User: How can a binder grip a site where an exposed strand and a greasy helix face lie among charged side chains, most of them acidic? The target is a HicB family antitoxin from a type II toxin-antitoxin system in Chloroflexota.

Target sequence: MKLYNIRLNLEWDEASQTYSVTSPDVPEMFTFGRNLAEIQRNVQEAVELLLEVLDERGETRPVALQPFESTELMLPVPA

Starting nanobody: DVQLVESGGGLVNPGGSLRLSCAASGRTFSIYIVGWFRQAPGKEREFVVAIHRDGSIIDAVSLEGRFTISRDNAKNTVYLQINSLRPEDTAVYYCASTTRRVPPRGIVERAFDYWGQGTLVTVSS

Predicted structure:
Amino acid sequence: MKLYNIRLNLEWDEASQTYSVTSPDVPEMFTFGRNLAEIQRNVQEAVELLLEVLDERGETRPVALQPFESTELMLPVPA
Amino acid sequence: DVQLVESGGGLVNPGGSLRLSCAASGRTFSIYIVGWFRQAPGKEREFVVAIHRDGSIIDAVSLEGRFTISRDNAKNTVYLQINSLRPEDTAVYYCASTTRRVPPRGIVERAFDYWGQGTLVTVSS
Repeated sequence: MKLYNIRLNLEWDEASQTYSVTSPDVPEMFTFGRNLAEIQRNVQEAVELLLEVLDERGETRPVALQPFESTELMLPVPA
Repeated sequence: DVQLVESGGGLVNPGGSLRLSCAASGRTFSIYIVGWFRQAPGKEREFVVAIHRDGSIIDAVSLEGRFTISRDNAKNTVYLQINSLRPEDTAVYYCASTTRRVPPRGIVERAFDYWGQGTLVTVSS
């Protein structure tokens, strides 16, 4: 399975009742989500947009956004 | 293709308020998102707030709701209201946009193709 493995920083925002989502591996990305499923979807959409832009411009992908293959996953499970 | 001109910057006292404008021209009905970024001296440019064509607003949590974006489609203008100004808000504020289809829930700075010249906001210390 080919994957991107990026770190996410989550910060709860009481006013919007969502997590703000940033990544040290993709510093230009900002998104948000109410739960882990929304976060994963919104991050995937943002990463896909970034890769589309980089490919159009012939620019190098960040290291964390070069795919790797794994037979193992670490899946975060909500408590 | 799209041109953006910011205005409204200036010198302001701490605790004050300021309204910035971003006037768009060209292919304005093709704009998918308009956002505000800022760059303080010696720092990297950072995202502040954006409004998507579907009306969704995306704002940076670290700004504690002090920044409000609004849109006047008749004038092709987006506004940034900045309240409770602090010295650390001193920066050049940039309006940016794209005609690229973008999702309403996230910001990728590199997807913004059109940038204004910037307007300086100085908060006295």

Advisor: It has to satisfy backbone, nonpolar surface and charge together. The nanobody's CDR3 loop hydrogen-bonds to the backbone of target Glu28 and Phe30, covers the helix around Leu49 and forms salt bridges nearby. Numbering is sequential along each chain, not by an antibody scheme. All structures and binding changes here are computed, not measured.

User: I'm weighing a candidate with arginine 100 to asparagine and glutamate 109 to phenylalanine. Does it bind better or worse than the start?

Advisor: Far worse, by prediction. Binder Arg100 touches target Leu49 and Val53 and pairs with Glu56, while binder Glu109 bonds to the backbone of target Glu28. The candidate cannot be placed reliably, so its new contacts are unknown.

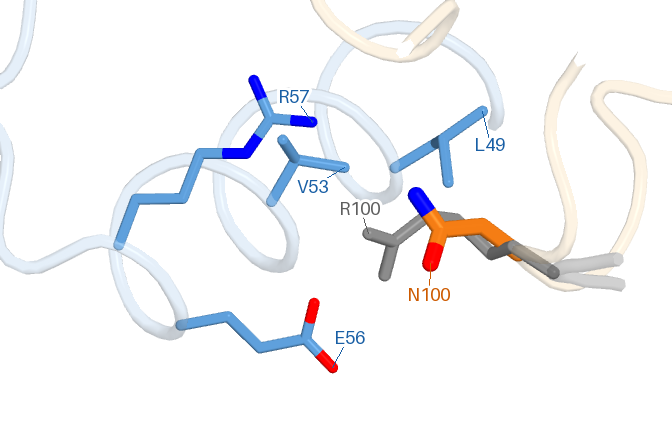
Arginine 100 to asparagine, with the old side chain gray, the new one orange and target Leu49, Val53, Glu56 and Arg57 blue. Here and below, any dashes link polar atoms that lie close in one sampled model; the discussion ignores those that don't recur across predictions.

User: Would arginine 100 to proline with proline 103 to leucine strengthen, weaken or preserve binding?

Advisor: Weaken it greatly, by this estimate. No dependable pose emerges. The arginine's salt bridge is forfeited, and binder Pro103 normally rests on target Glu45. Shifting prolines may also reshape the loop.

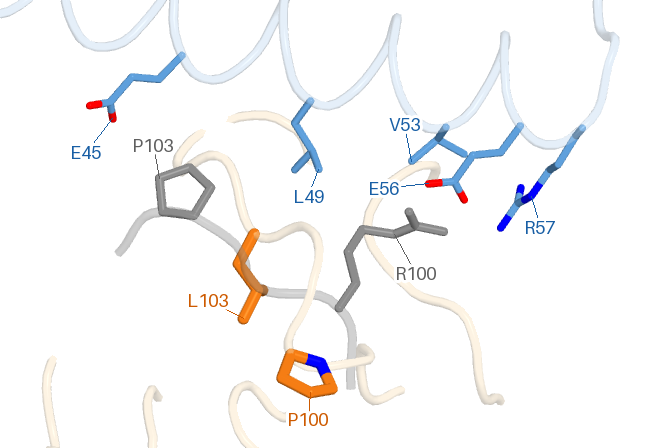
Arginine 100 to proline and proline 103 to leucine, overlaid on the earlier pose near target Glu45 and Glu56.

User: Are glycine 106 to alanine and aspartate 113 to glutamine likely to reinforce the interaction?

Advisor: Yes, it is predicted to be reinforced, making this the running best. Binder Gly106 only grazes the target strand, whereas alanine meets target Ala46. Binder position 113 loses its salt bridge to target Arg57, while binder Arg100 gains one to target Glu52. The added methyl may fill a gap, though neither mutation is tested alone.

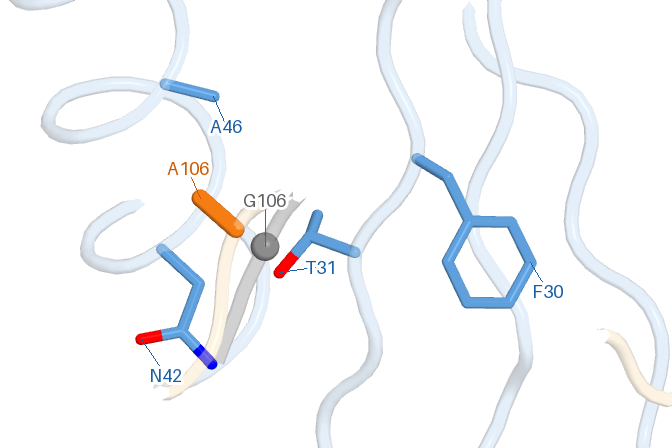
Glycine 106 to alanine, beside target Phe30, Thr31, Asn42 and Ala46.

User: What do valine 108 to proline and arginine 110 to serine do to binding?

Advisor: Predicted binding becomes much weaker, with no trustworthy placement. Binder Val108 sits against target Ala46, Leu49 and Leu50, and binder Arg110 pairs with target Glu28 and Glu59. Serine lacks that reach and charge, and proline may distort the backbone.

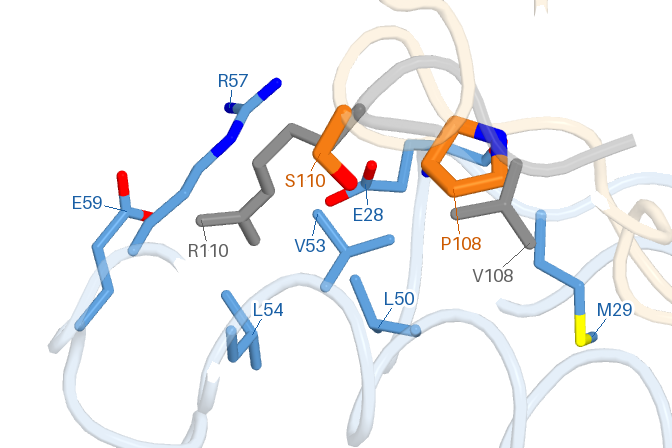
Valine 108 to proline and arginine 110 to serine, overlaid on the earlier pose near target Glu28, Leu50 and Glu59.

User: Is arginine 101 to lysine with valine 108 to glycine better or worse than the running best?

Advisor: Much worse in the prediction, and the pose is uncertain. Binder Arg101 hardly reaches target Leu49, so stripping the valine from the helix face is the likelier cause, although that is an inference.

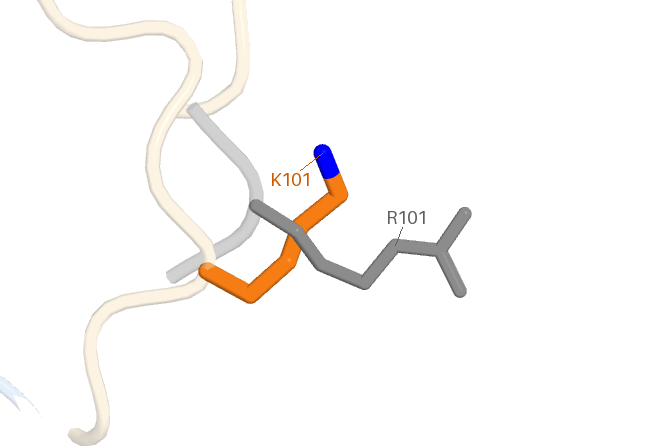
Arginine 101 to lysine, overlaid on the earlier pose, with no target residue close enough to draw.

User: What is your estimate for valine 102 to tyrosine with arginine 110 to tyrosine?

Advisor: Binding weakens sharply, by this estimate. Binder Tyr102 keeps the valine's contact with target Leu49. Binder Tyr110 lies along the helix and hydrogen-bonds to target Glu59, but the salt bridges to Glu28 and Glu59 disappear. Extra packing may be a poor substitute for charge here.

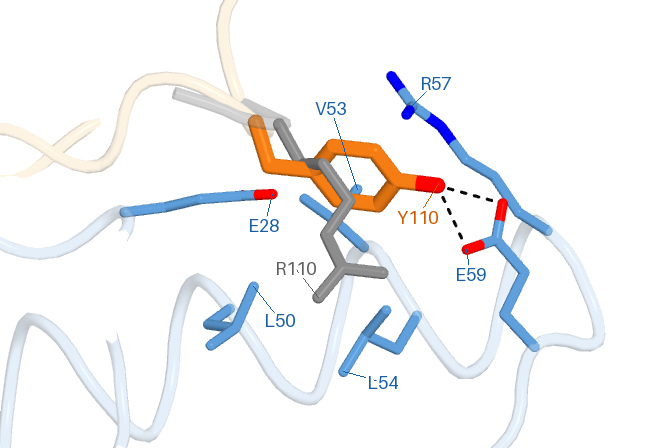
Arginine 110 to tyrosine, among target Glu28, Leu50, Leu54 and Glu59.

User: Would arginine 105 to histidine and isoleucine 107 to serine reinforce the interaction?

Advisor: No, it is predicted to be badly undermined, leaving no clear pose. In the running best, binder Arg105 makes a backbone hydrogen bond to target Thr31, and binder Ile107 both touches target Phe30 and bonds to its backbone. Serine may offer too little nonpolar surface there.

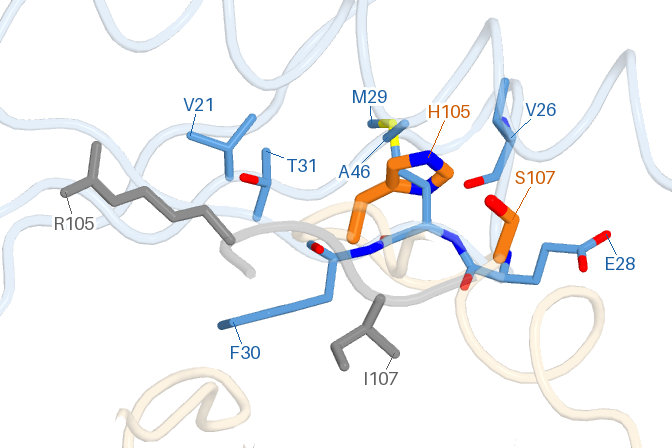
Arginine 105 to histidine and isoleucine 107 to serine, overlaid on the earlier pose near target Phe30 and Thr31.

User: What follows from isoleucine 58 to tyrosine and isoleucine 107 to methionine?

Advisor: Computed binding becomes far weaker. Both binder isoleucines lean on target Phe30, and Ile58, in CDR2, also meets target Phe32. The replacements cannot be located with confidence. Both are largely nonpolar, so shape may be the difficulty.

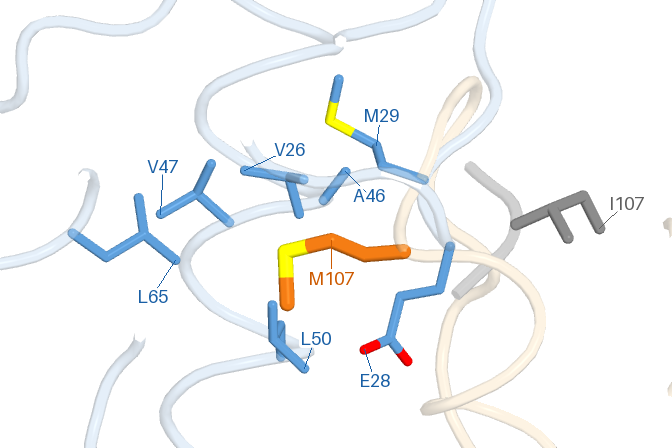
Isoleucine 107 to methionine, overlaid on the earlier pose near target Met29, Ala46 and Leu50.

User: Does a candidate with arginine 105 to asparagine and alanine 106 to isoleucine bind better or worse?

Advisor: Better; predicted binding improves, and it becomes the running best. Binder Asn105 keeps the contacts with target Thr31 and Phe32 and hydrogen-bonds to Asn42, which arginine merely touches. Binder Ile106 reaches target Glu45 as well as Ala46. Either the polar match or the fuller packing could be responsible.

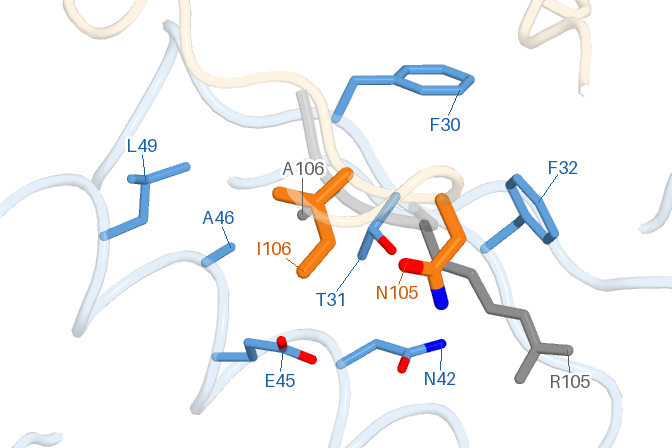
Arginine 105 to asparagine and alanine 106 to isoleucine, beside target Phe32, Asn42, Glu45 and Ala46.

User: Do arginine 53 to serine and asparagine 105 to arginine strengthen, weaken or preserve binding?

Advisor: They roughly preserve it, by this estimate, so the running best stays. Binder position 53 has no lasting contact either way. Binder Arg105 keeps the bond to target Thr31 but loses the asparagine's contacts with Phe32 and Asn42. This suggests that binder Ile106 matters more to the previous gain.

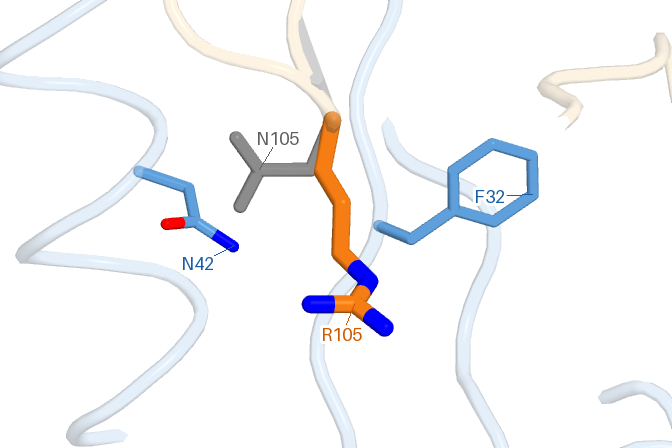
Asparagine 105 to arginine, beside target Phe32 and Asn42.

User: Is reinforcement likely from valine 102 to proline and asparagine 105 to isoleucine?

Advisor: No, the modelled interaction is severely undermined. Binder Val102 covers target Leu49, and binder Asn105 bonds to target Thr31 and Asn42. Both replacements restrict the backbone and might strain the loop, but there is no reliable structure to check.

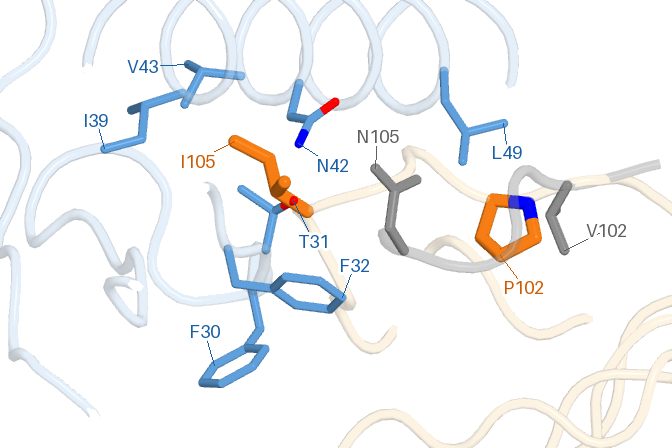
Valine 102 to proline and asparagine 105 to isoleucine, overlaid on the earlier pose near target Thr31, Asn42 and Leu49.

User: What consequence do asparagine 105 to glutamine and isoleucine 107 to tyrosine have?

Advisor: Binding is expected to become much weaker, and no settled pose replaces the old strand contacts. Since binder position 105 tolerates arginine, a bulky ring at 107, next to target Phe30, is the stronger suspect.

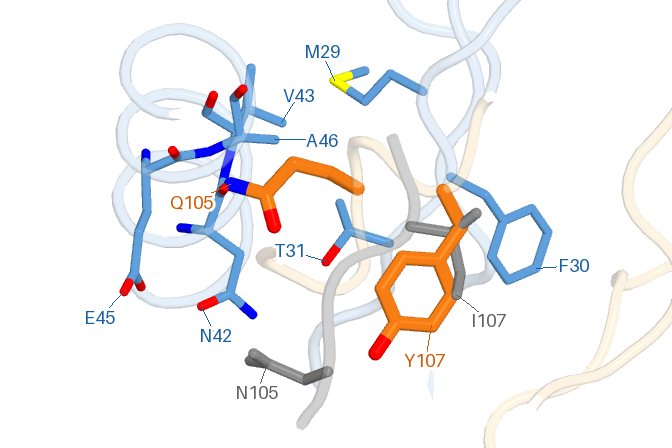
Asparagine 105 to glutamine and isoleucine 107 to tyrosine, overlaid on the earlier pose near target Phe30 and Asn42.

User: Would I get better or worse binding from isoleucine 107 to valine with arginine 110 to lysine?

Advisor: Worse; predicted binding drops. Binder Val107 retains the backbone bond to target Phe30 but no longer packs against it. Binder Lys110 pairs with target Glu59, loses the Glu28 salt bridge and sits near the positive Arg57. Arginine's broad charged tip may span the two acids better.

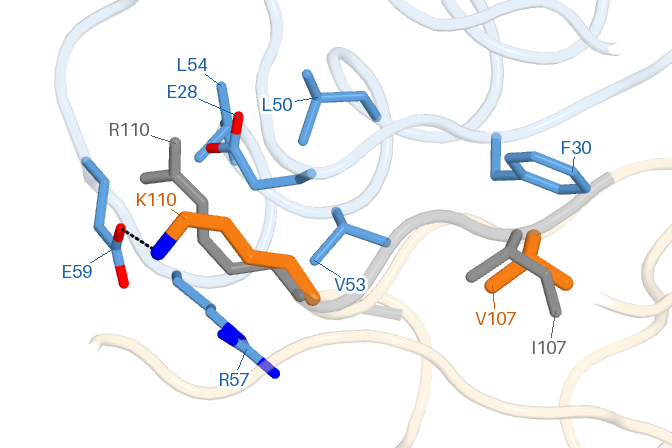
Isoleucine 107 to valine and arginine 110 to lysine, beside target Glu28, Phe30, Arg57 and Glu59.

User: How would you estimate aspartate 59 to threonine with arginine 100 to lysine?

Advisor: Predicted binding is about preserved, and the running best is unchanged. Binder position 59 only brushes target Phe30 in either form. Binder Lys100 keeps the salt bridges to target Glu52 and Glu56, so either long, positive side chain seems to serve.

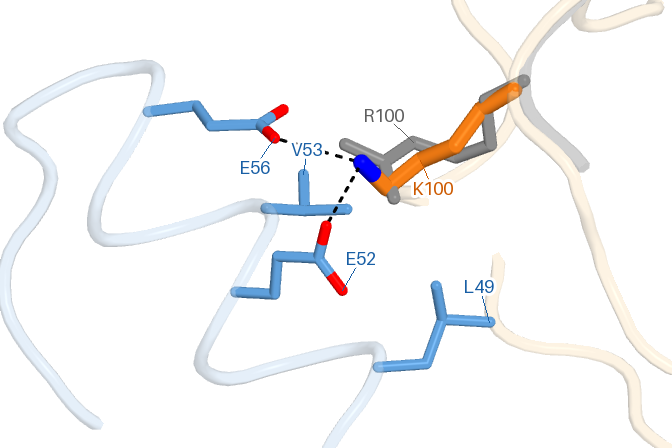
Arginine 100 to lysine, beside target Leu49, Glu52, Val53 and Glu56.

User: Might proline 103 to isoleucine and isoleucine 106 to glutamine reinforce the interaction?

Advisor: No, the prediction has it heavily undermined, without a credible pose. Both original binder residues touch target Glu45, and Ile106 also covers target Ala46. A polar amide may suit that spot poorly, and losing proline may loosen the loop.

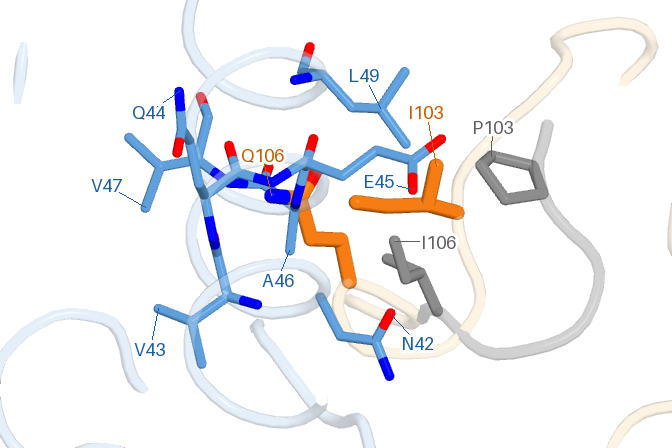
Proline 103 to isoleucine and isoleucine 106 to glutamine, overlaid on the earlier pose near target Glu45 and Ala46.

User: What happens with arginine 110 to asparagine and alanine 111 to serine?

Advisor: Modelled binding becomes weaker. Binder Ser111 touches target Leu49 as alanine does. Binder Asn110 keeps the backbone bond to target Arg57 but gives up Leu54 and both salt bridges, which plausibly explains the decline.

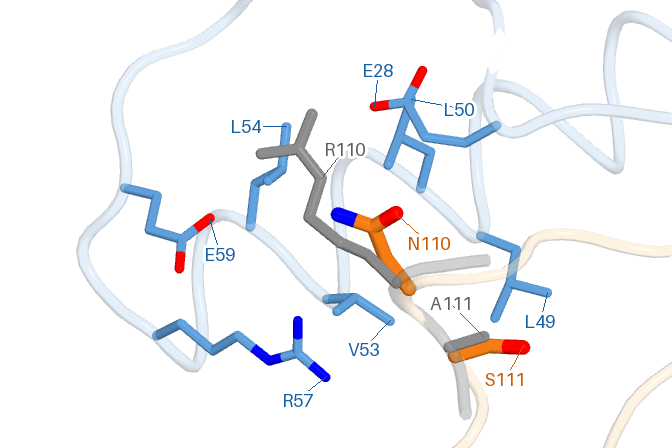
Arginine 110 to asparagine and alanine 111 to serine, beside target Glu28, Leu49, Leu54 and Glu59.

User: Is isoleucine 58 to asparagine with glutamine 113 to aspartate better or worse than the running best?

Advisor: Better; predicted binding improves, and both mutations are kept. Binder Asn58 leaves target Phe30 but stays on Phe32, and binder Asp113 restores the salt bridge to target Arg57, which glutamine scarcely reaches. Binder Asn105 trades its bonds to target Thr31 and Asn42 for backbone pairing with Phe32, while binder Arg100 loses its bridge to target Glu52. With so much shifting, neither mutation can take sole credit.

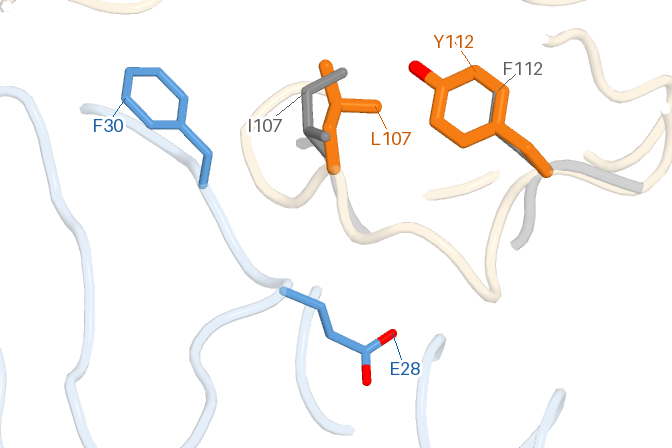
Isoleucine 107 to leucine and phenylalanine 112 to tyrosine, overlaid on the earlier pose near target Glu28 and Phe30.

User: And how does the candidate just before that one, isoleucine 107 to leucine with phenylalanine 112 to tyrosine, compare with the same earlier running best?

Advisor: It is predicted to bind far worse and is not kept. Binder Ile107 holds target Phe30, whereas binder Phe112 only skims target Arg57. Leucine's different branching may be the cause, but the pose is unresolved. The candidate with binder Asn58 and Asp113 therefore retains Ile107.

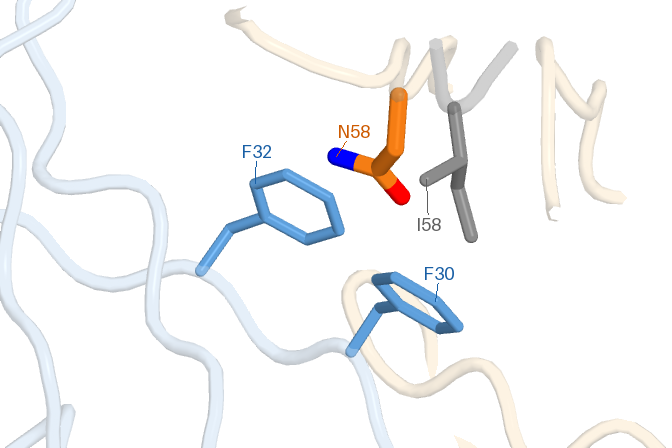
Isoleucine 58 to asparagine, beside target Phe30 and Phe32.

User: Which design is best overall?

Advisor: The one carrying isoleucine 58 to asparagine, arginine 105 to asparagine and glycine 106 to isoleucine relative to the start. It is predicted to bind far better, with a confidently modelled interface.

Final sequence: DVQLVESGGGLVNPGGSLRLSCAASGRTFSIYIVGWFRQAPGKEREFVVAIHRDGSINDAVSLEGRFTISRDNAKNTVYLQINSLRPEDTAVYYCASTTRRVPPNIIVERAFDYWGQGTLVTVSS

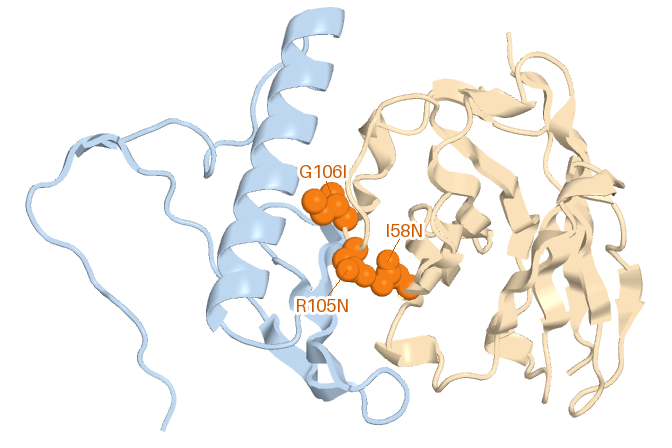
The whole final complex, with the target pale blue, the binder pale orange and side chains that differ from the start as orange spheres.

User: What does this target want from a binder?

Advisor: The predictions favor a CDR3 whose backbone at 105, 107 and 109 pairs with target Phe32, Phe30 and Glu28. They favor isoleucine at binder 107, with nonpolar Ile106 and Val108 against the target helix. Around that core they favor matched charges: binder Arg110 between target Glu28 and Glu59, arginine or lysine at binder 100 near target Glu56, and perhaps binder Asp113 opposite target Arg57. Binder position 105 accepts asparagine or arginine.

They disfavor candidates that replace binder Ile107, Val108 or Arg110, remove the charge at 100 or add prolines to the loop. Because the mutations come in pairs, each single-position preference remains an inference.